Interviewer: Which surface of the target does this nanobody cover?

Designer: A mostly helical face of a RelE/ParE family toxin from an alphaproteobacterial type II toxin-antitoxin system. It mixes aromatic and aliphatic side chains with several acidic ones. Every structure and binding outcome here is a computational prediction, with nothing measured.

Interviewer: The target sequence is: MPLEILRSPAAEADLFDIWAFIAEDSVSAADRHLRRLMEVLHTLAAAPAMGRERGELAPGLRSFPVGNYALYYRIEGNSLILVRALNAARQAEPDLFID

The starting nanobody, numbered sequentially rather than by an antibody scheme, is: QVQLQESGGGLVQAGGSLRLSCAVSGSTSSILVYGWYRQAPGKQREFVASILGDDRPKYRDSVKGRFTISRDNAKNTVYLQMNSLKPEDTAVYYCNANEFLGPFFGDDYAYWGQGTQVTVSS

Backbone model:
Amino acid sequence: MPLEILRSPAAEADLFDIWAFIAEDSVSAADRHLRRLMEVLHTLAAAPAMGRERGELAPGLRSFPVGNYALYYRIEGNSLILVRALNAARQAEPDLFID
Amino acid sequence: QVQLQESGGGLVQAGGSLRLSCAVSGSTSSILVYGWYRQAPGKQREFVASILGDDRPKYRDSVKGRFTISRDNAKNTVYLQMNSLKPEDTAVYYCNANEFLGPFFGDDYAYWGQGTQVTVSS
Repeated sequence: MPLEILRSPAAEADLFDIWAFIAEDSVSAADRHLRRLMEVLHTLAAAPAMGRERGELAPGLRSFPVGNYALYYRIEGNSLILVRALNAARQAEPDLFID
Repeated sequence: QVQLQESGGGLVQAGGSLRLSCAVSGSTSSILVYGWYRQAPGKQREFVASILGDDRPKYRDSVKGRFTISRDNAKNTVYLQMNSLKPEDTAVYYCNANEFLGPFFGDDYAYWGQGTQVTVSS
């Protein structure tokens, strides 16, 4: 039974920023990319152990790459919480995941 | 359902200013993002500005510094302040409201107004 997907305010802002960046060139491309990110998130909700454990960044954190981006999430009860969606080339530091 | 009505378009000389308004009515509790788009004849509709909530605006590069998107929640209105207008800004401007960050899940995540014409003469 797949987990319920929730997004933190920071993750919503990240996704909005990603969309806006791509939409400069093409709204349709931006929409497709966000759809891909959400489809991957649904896959993770069904199999949350697929992501790499990133306990060095925050307790319980996992990450999963999608193209040029990485989804950072954790499991809380029956929910998968998307914590951040960041450019994969960006070096992740623990301060990016502070509640 | 959400209804959007644009106003404030018109003819203006290059270098001038216009303020577009988008009156929002209906059930807006699920709207996450409001935006402005524009379409010139024979071209695709292009992104101009959008705002997540009421405090995170984004702009296409060609309008950054000249255009400002804002919301007035008391009036249920979204604005686009357009300064230093150029002939290339000539287009029909559309207001948009999205229940999600983009139109990729389900059928009715996005609502559109009918558009308002902006014409910038050189």

Each mutant faces the incumbent, the best design so far. Would I regret ordering the binder substitutions L32E and S50D?

Designer: Probably; predicted binding gets far worse. In CDR1, Leu32 only grazes target Glu12, while Ser50 in CDR2 rests against target Phe16. The mutant has no reliable pose. Acids beside a glutamate and an aromatic ring could both be unfavorable.

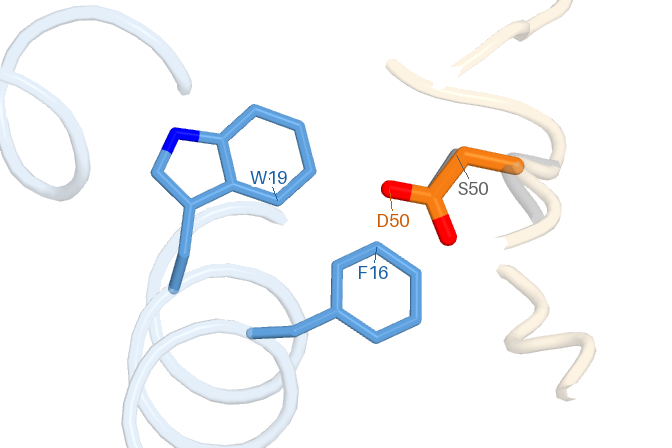
S50D overlaid on the earlier pose, with the old side chain gray, the new one orange, and target Phe16 and Trp19 blue. Here and below, any dashes link polar atoms that lie close in one sampled model; some don't hold up in repeat predictions, and the text doesn't count them.

Interviewer: Is the mutant with S50R and F100L a better binder than the incumbent?

Designer: No, it is predicted to be much poorer. Phe100 in CDR3 has no steady contact to lose, so I suspect arginine crowds target Phe16 where the small serine fits. Without a trustworthy pose or separate substitutions, that remains an inference.

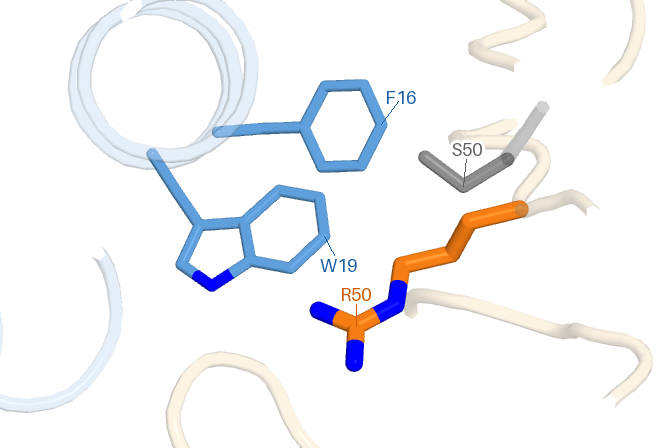
S50R with target Phe16 and Trp19.

Interviewer: Suppose someone swaps in R56V and P103E. Is that an upgrade?

Designer: No, a large predicted downgrade. Arg56 in CDR2 lies against target Ala13 and Phe16 and forms a salt bridge with Asp17. Pro103 in CDR3 skims target Asp31, which might repel a glutamate. The mutant cannot be placed confidently, and either substitution could be responsible.

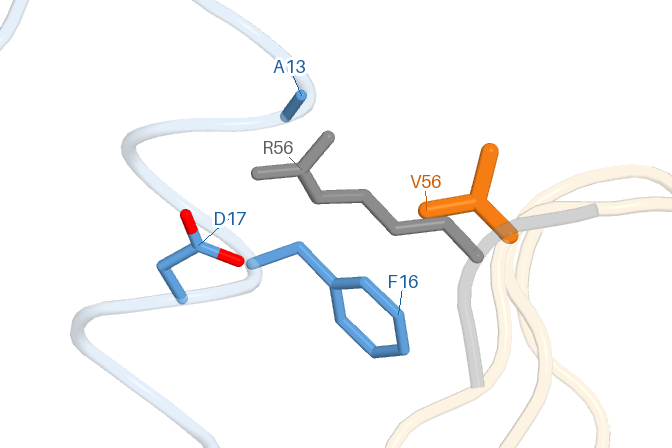
R56V with target Ala13, Phe16 and Asp17.

Interviewer: Is R56N alone something I'd regret?

Designer: No, it improves predicted binding. Asparagine keeps the contact with target Phe16 but gives up Ala13 and the Asp17 salt bridge. That bridge appears dispensable, though the contacts don't explain the gain. R56N carries forward.

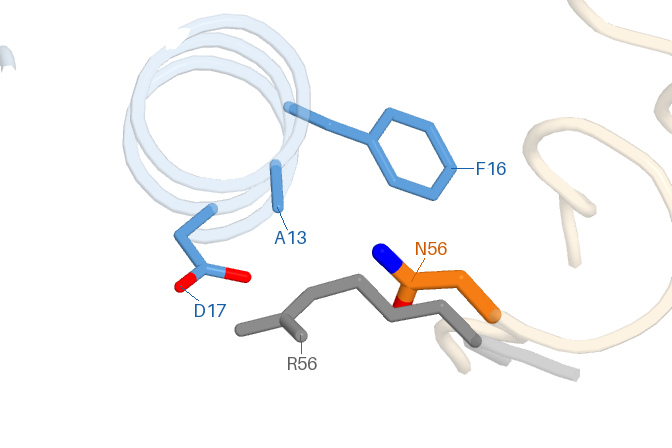
R56N with target Ala13, Phe16 and Asp17.

Interviewer: Does adding T28I and N56H make a better binder?

Designer: Yes, it is modelled as better. His56 keeps target Phe16, regains Ala13 and hydrogen-bonds to Asp17, plausibly because its ring offers both a flat surface and polar nitrogens. Binder Phe100 also gains target Phe16, and binder Leu101 reaches target Arg7 and Met38. Position 28 in CDR1 has no steady contact either way, but the credit can't be divided. Both substitutions stay.

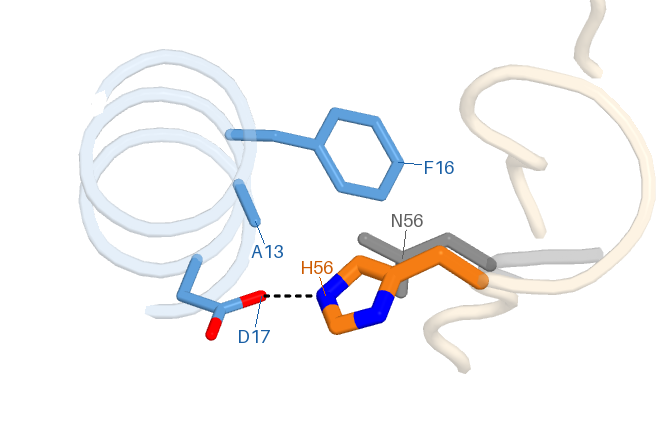
N56H with target Ala13, Phe16 and Asp17.

Interviewer: Would swapping in A110D be an upgrade?

Designer: No, more of a wash in the prediction. Neither alanine nor aspartate at this CDR3 position steadily touches the target, which may be why the charge is tolerated. The incumbent stands.

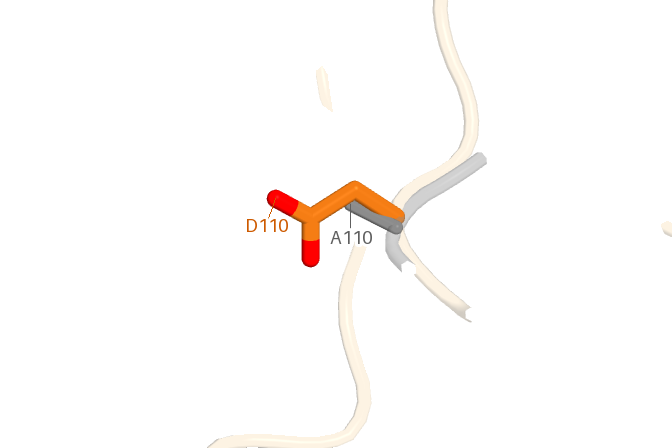
A110D, with no target residue close enough to be drawn.

Interviewer: Would I regret ordering E99D with F105W?

Designer: No, computed binding improves. In CDR3, position 99 has no steady contact before or after. Phe105 lies against target Trp19, Asp31 and Leu34, with a backbone hydrogen bond to Arg35, whereas Trp105 keeps only Asp31. Those contacts don't account for the improvement. Both substitutions join the incumbent.

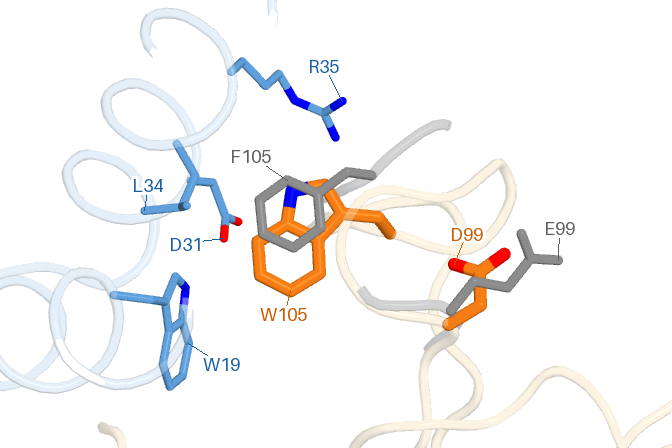
F105W and E99D with target Trp19, Asp31, Leu34 and Arg35.

Interviewer: Is the version with H56Y and W105F better than that?

Designer: No, they are predicted to be on par. Tyr56 preserves histidine's contacts and hydrogen bond, adding packing against target Asp17. Phe105 recovers target Trp19, Leu34 and the backbone bond to Arg35, and also leans on that arginine. More contact brings no evident benefit, so His56 and Trp105 remain.

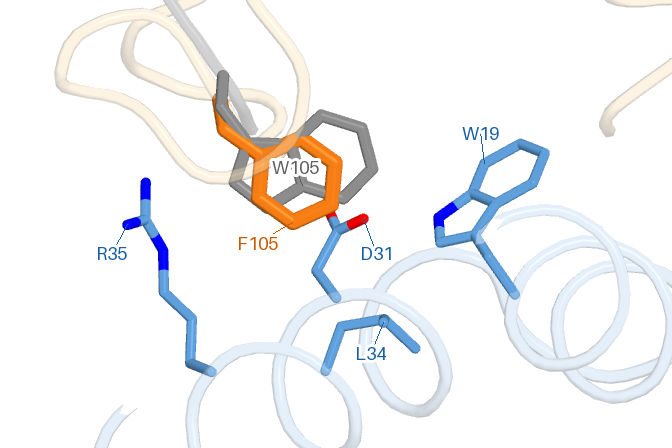
W105F with target Trp19, Asp31, Leu34 and Arg35.

Interviewer: Suppose D108G goes in. Is that an upgrade?

Designer: No, a steep downgrade in predicted binding. Neither residue at this CDR3 position holds a target contact, yet binder Trp105 shifts from target Asp31 to Met38, and binder Leu101 loses Met38. Aspartate may support a loop shape that flexible glycine loosens.

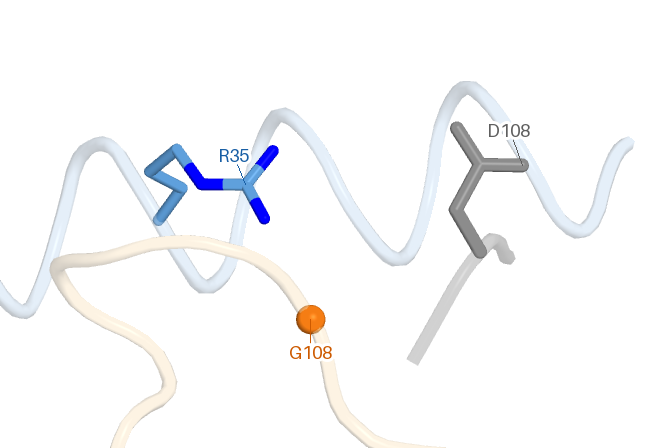
D108G with target Arg35, the old binder overlaid on the new pose.

Interviewer: Are L52R and F100L an order I'd regret?

Designer: Probably; expected binding falls sharply. Leu52 in CDR2 covers target Ala13 and Phe16, and binder Phe100 now sits against target Leu15 and Phe16. No dependable pose emerges. Adding charge and removing a ring may both disrupt this nonpolar patch.

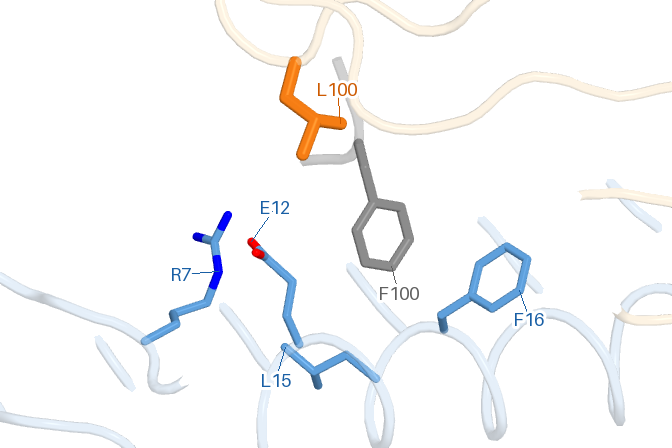
F100L overlaid on the earlier pose, with target Arg7, Glu12, Leu15 and Phe16.

Interviewer: Does K58N bind better than the incumbent?

Designer: No, far more poorly, by prediction. Lys58 in CDR2 runs along target Phe16, Asp17 and Ala20, forming a salt bridge with Asp17. Asparagine keeps Phe16 and Ala20 but offers Asp17 only a hydrogen bond. Although binder Phe100 gains target Leu34, lysine's charge and reach seem hard to replace.

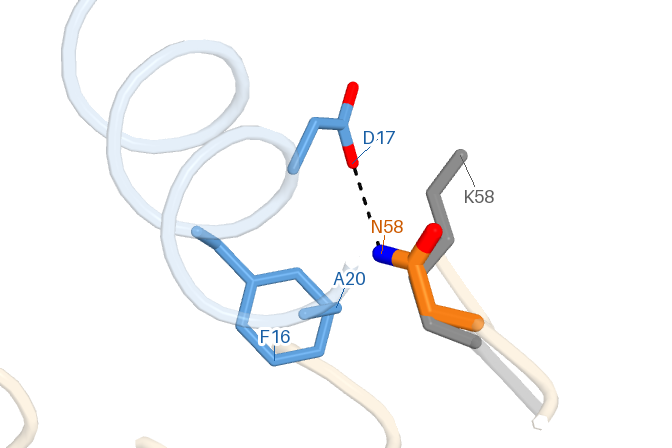
K58N with target Phe16, Asp17 and Ala20.

Interviewer: Would G106N with D107S be an upgrade?

Designer: No, a modelled downgrade. Position 106 in CDR3 brushes target Asp31 and Arg35 either way. Ser107 adds hydrogen bonds to target Asp31, including through backbone, where Asp107 has no steady contact, and binder Phe100 gains target Leu34. These gains don't explain the decline; perhaps the loop needs glycine's freedom there.

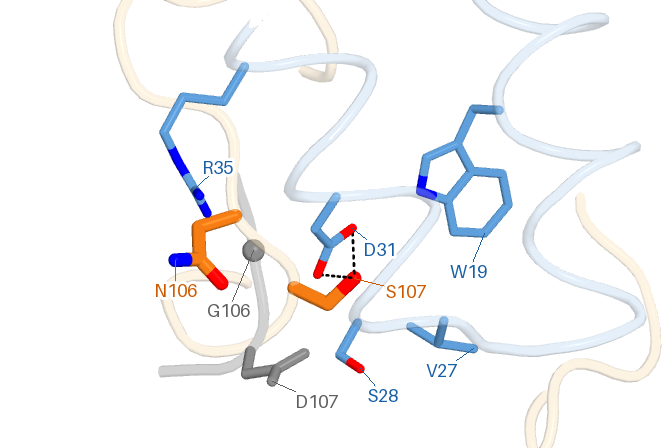
G106N and D107S with target Trp19, Val27, Ser28, Asp31 and Arg35.

Interviewer: Would I regret F100W together with L101Y?

Designer: Probably; computed binding is much worse. Trp100 retains target Leu15 and Phe16 and adds Leu34. But where Leu101 nestles among target Leu15, Leu34 and Met38, Tyr101 meets target Arg7 and Glu12, hydrogen-bonding to the latter. Losing that hydrophobic fit is a plausible cause, though the pair can't be separated. Binder Phe104 also picks up target Arg35.

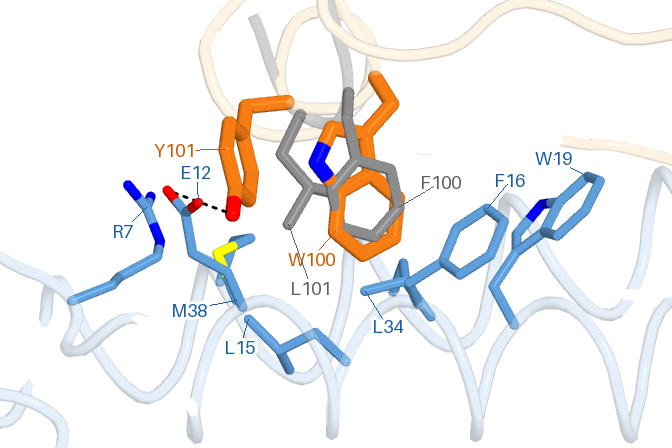
F100W and L101Y with target residues including Arg7, Glu12, Leu15, Leu34 and Met38.

Interviewer: Is the L52H mutant a better binder?

Designer: No, it is predicted to be far poorer. Leucine's contacts with target Ala13 and Phe16 give way to an uncertain pose. This substitution isolates position 52, and suggests that a polar ring suits that nonpolar spot badly.

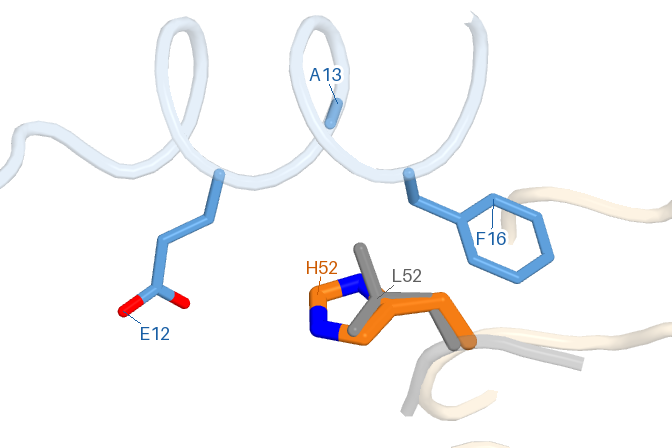
L52H with target Glu12, Ala13 and Phe16.

Interviewer: Suppose it is L52W instead. An upgrade?

Designer: No, a large predicted downgrade, again without a credible pose. Tryptophan is hydrophobic but bulky and rigid. Taken with histidine and arginine, it suggests that target Ala13 and Phe16 favor leucine's size and shape as well as its nonpolar character.

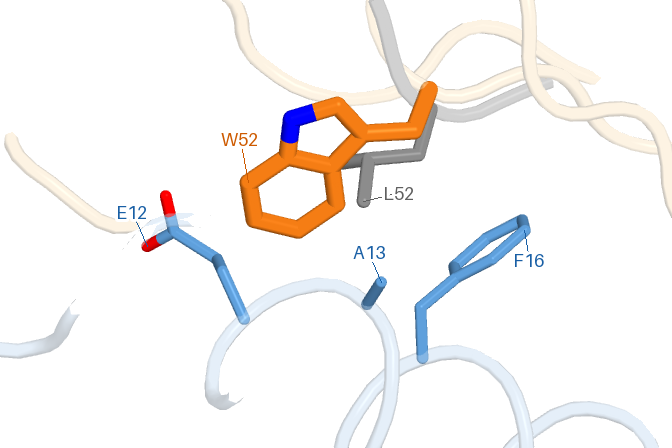
L52W overlaid on the earlier pose, with target Glu12, Ala13 and Phe16.

Interviewer: Is H56V with W105Y something I'd regret ordering?

Designer: Probably; modelled binding drops a long way. Val56 keeps target Phe16 but loses Ala13 and the Asp17 hydrogen bond, which its side chain cannot make. Tyr105 touches target Met38 instead of Asp31. Binder Leu101 loses target Leu34 and Met38, while binder Phe100 gains Leu34. The damage could come from either loop.

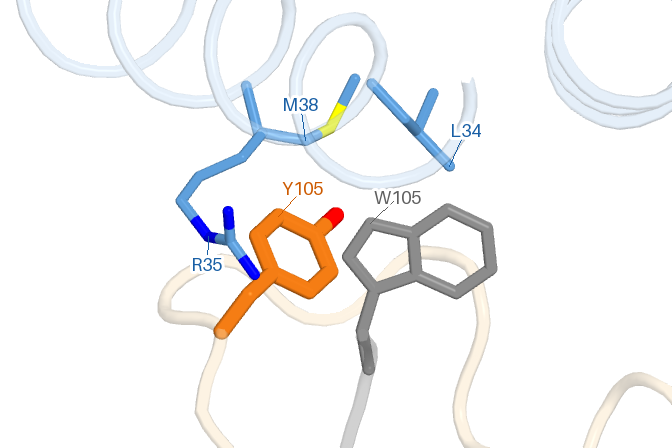
W105Y with target Leu34, Arg35 and Met38, the old binder overlaid on the new pose.

Interviewer: Which design comes out best overall?

Designer: The one carrying T28I, R56H, E99D and F105W relative to the start. It is predicted to bind far better than the starting nanobody, with a confidently modelled interface.

Its sequence is: QVQLQESGGGLVQAGGSLRLSCAVSGSISSILVYGWYRQAPGKQREFVASILGDDHPKYRDSVKGRFTISRDNAKNTVYLQMNSLKPEDTAVYYCNANDFLGPFWGDDYAYWGQGTQVTVSS

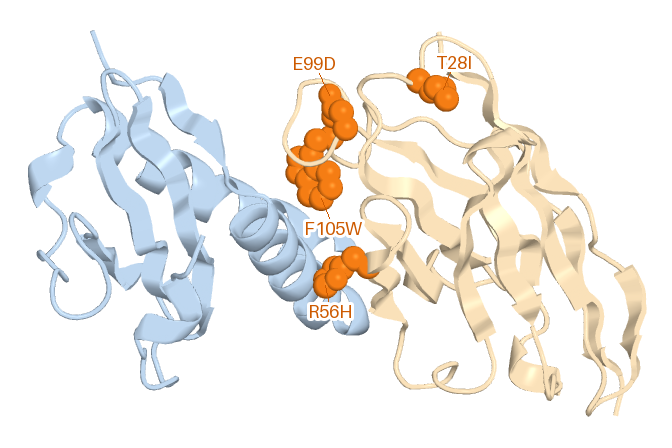
The final complex, with the target pale blue, the binder pale orange, and side chains that differ from the start as orange spheres.

Interviewer: What does this target want from a binder?

Designer: The predictions favor surrounding target Phe16 with binder Val33, a small Ser50, an aliphatic Leu52 and an aromatic Phe100. Target Asp17 is best served by a positive Lys58 and a hydrogen-bonding ring at binder position 56: histidine, or tyrosine when paired with Phe105.

In CDR3, they favor Leu101 against target Leu15, Leu34 and Met38, and tryptophan or phenylalanine at 105 beside target Asp31. Framework Tyr37 and Phe47 cover target Trp19, while binder Arg60 and Asp61 meet target Glu24, though no mutant tests those positions.

They argue against charged or ring-shaped replacements for binder Leu52, asparagine at 58, and glycine at 108, even though that position has no steady contact. From paired substitutions only, they also caution against charge at 50, valine at 56, enlarging 100 and 101 together, and replacing Gly106 and Asp107. Extra contacts are not worth pursuing at the expense of the hydrophobic fit or the Lys58 salt bridge.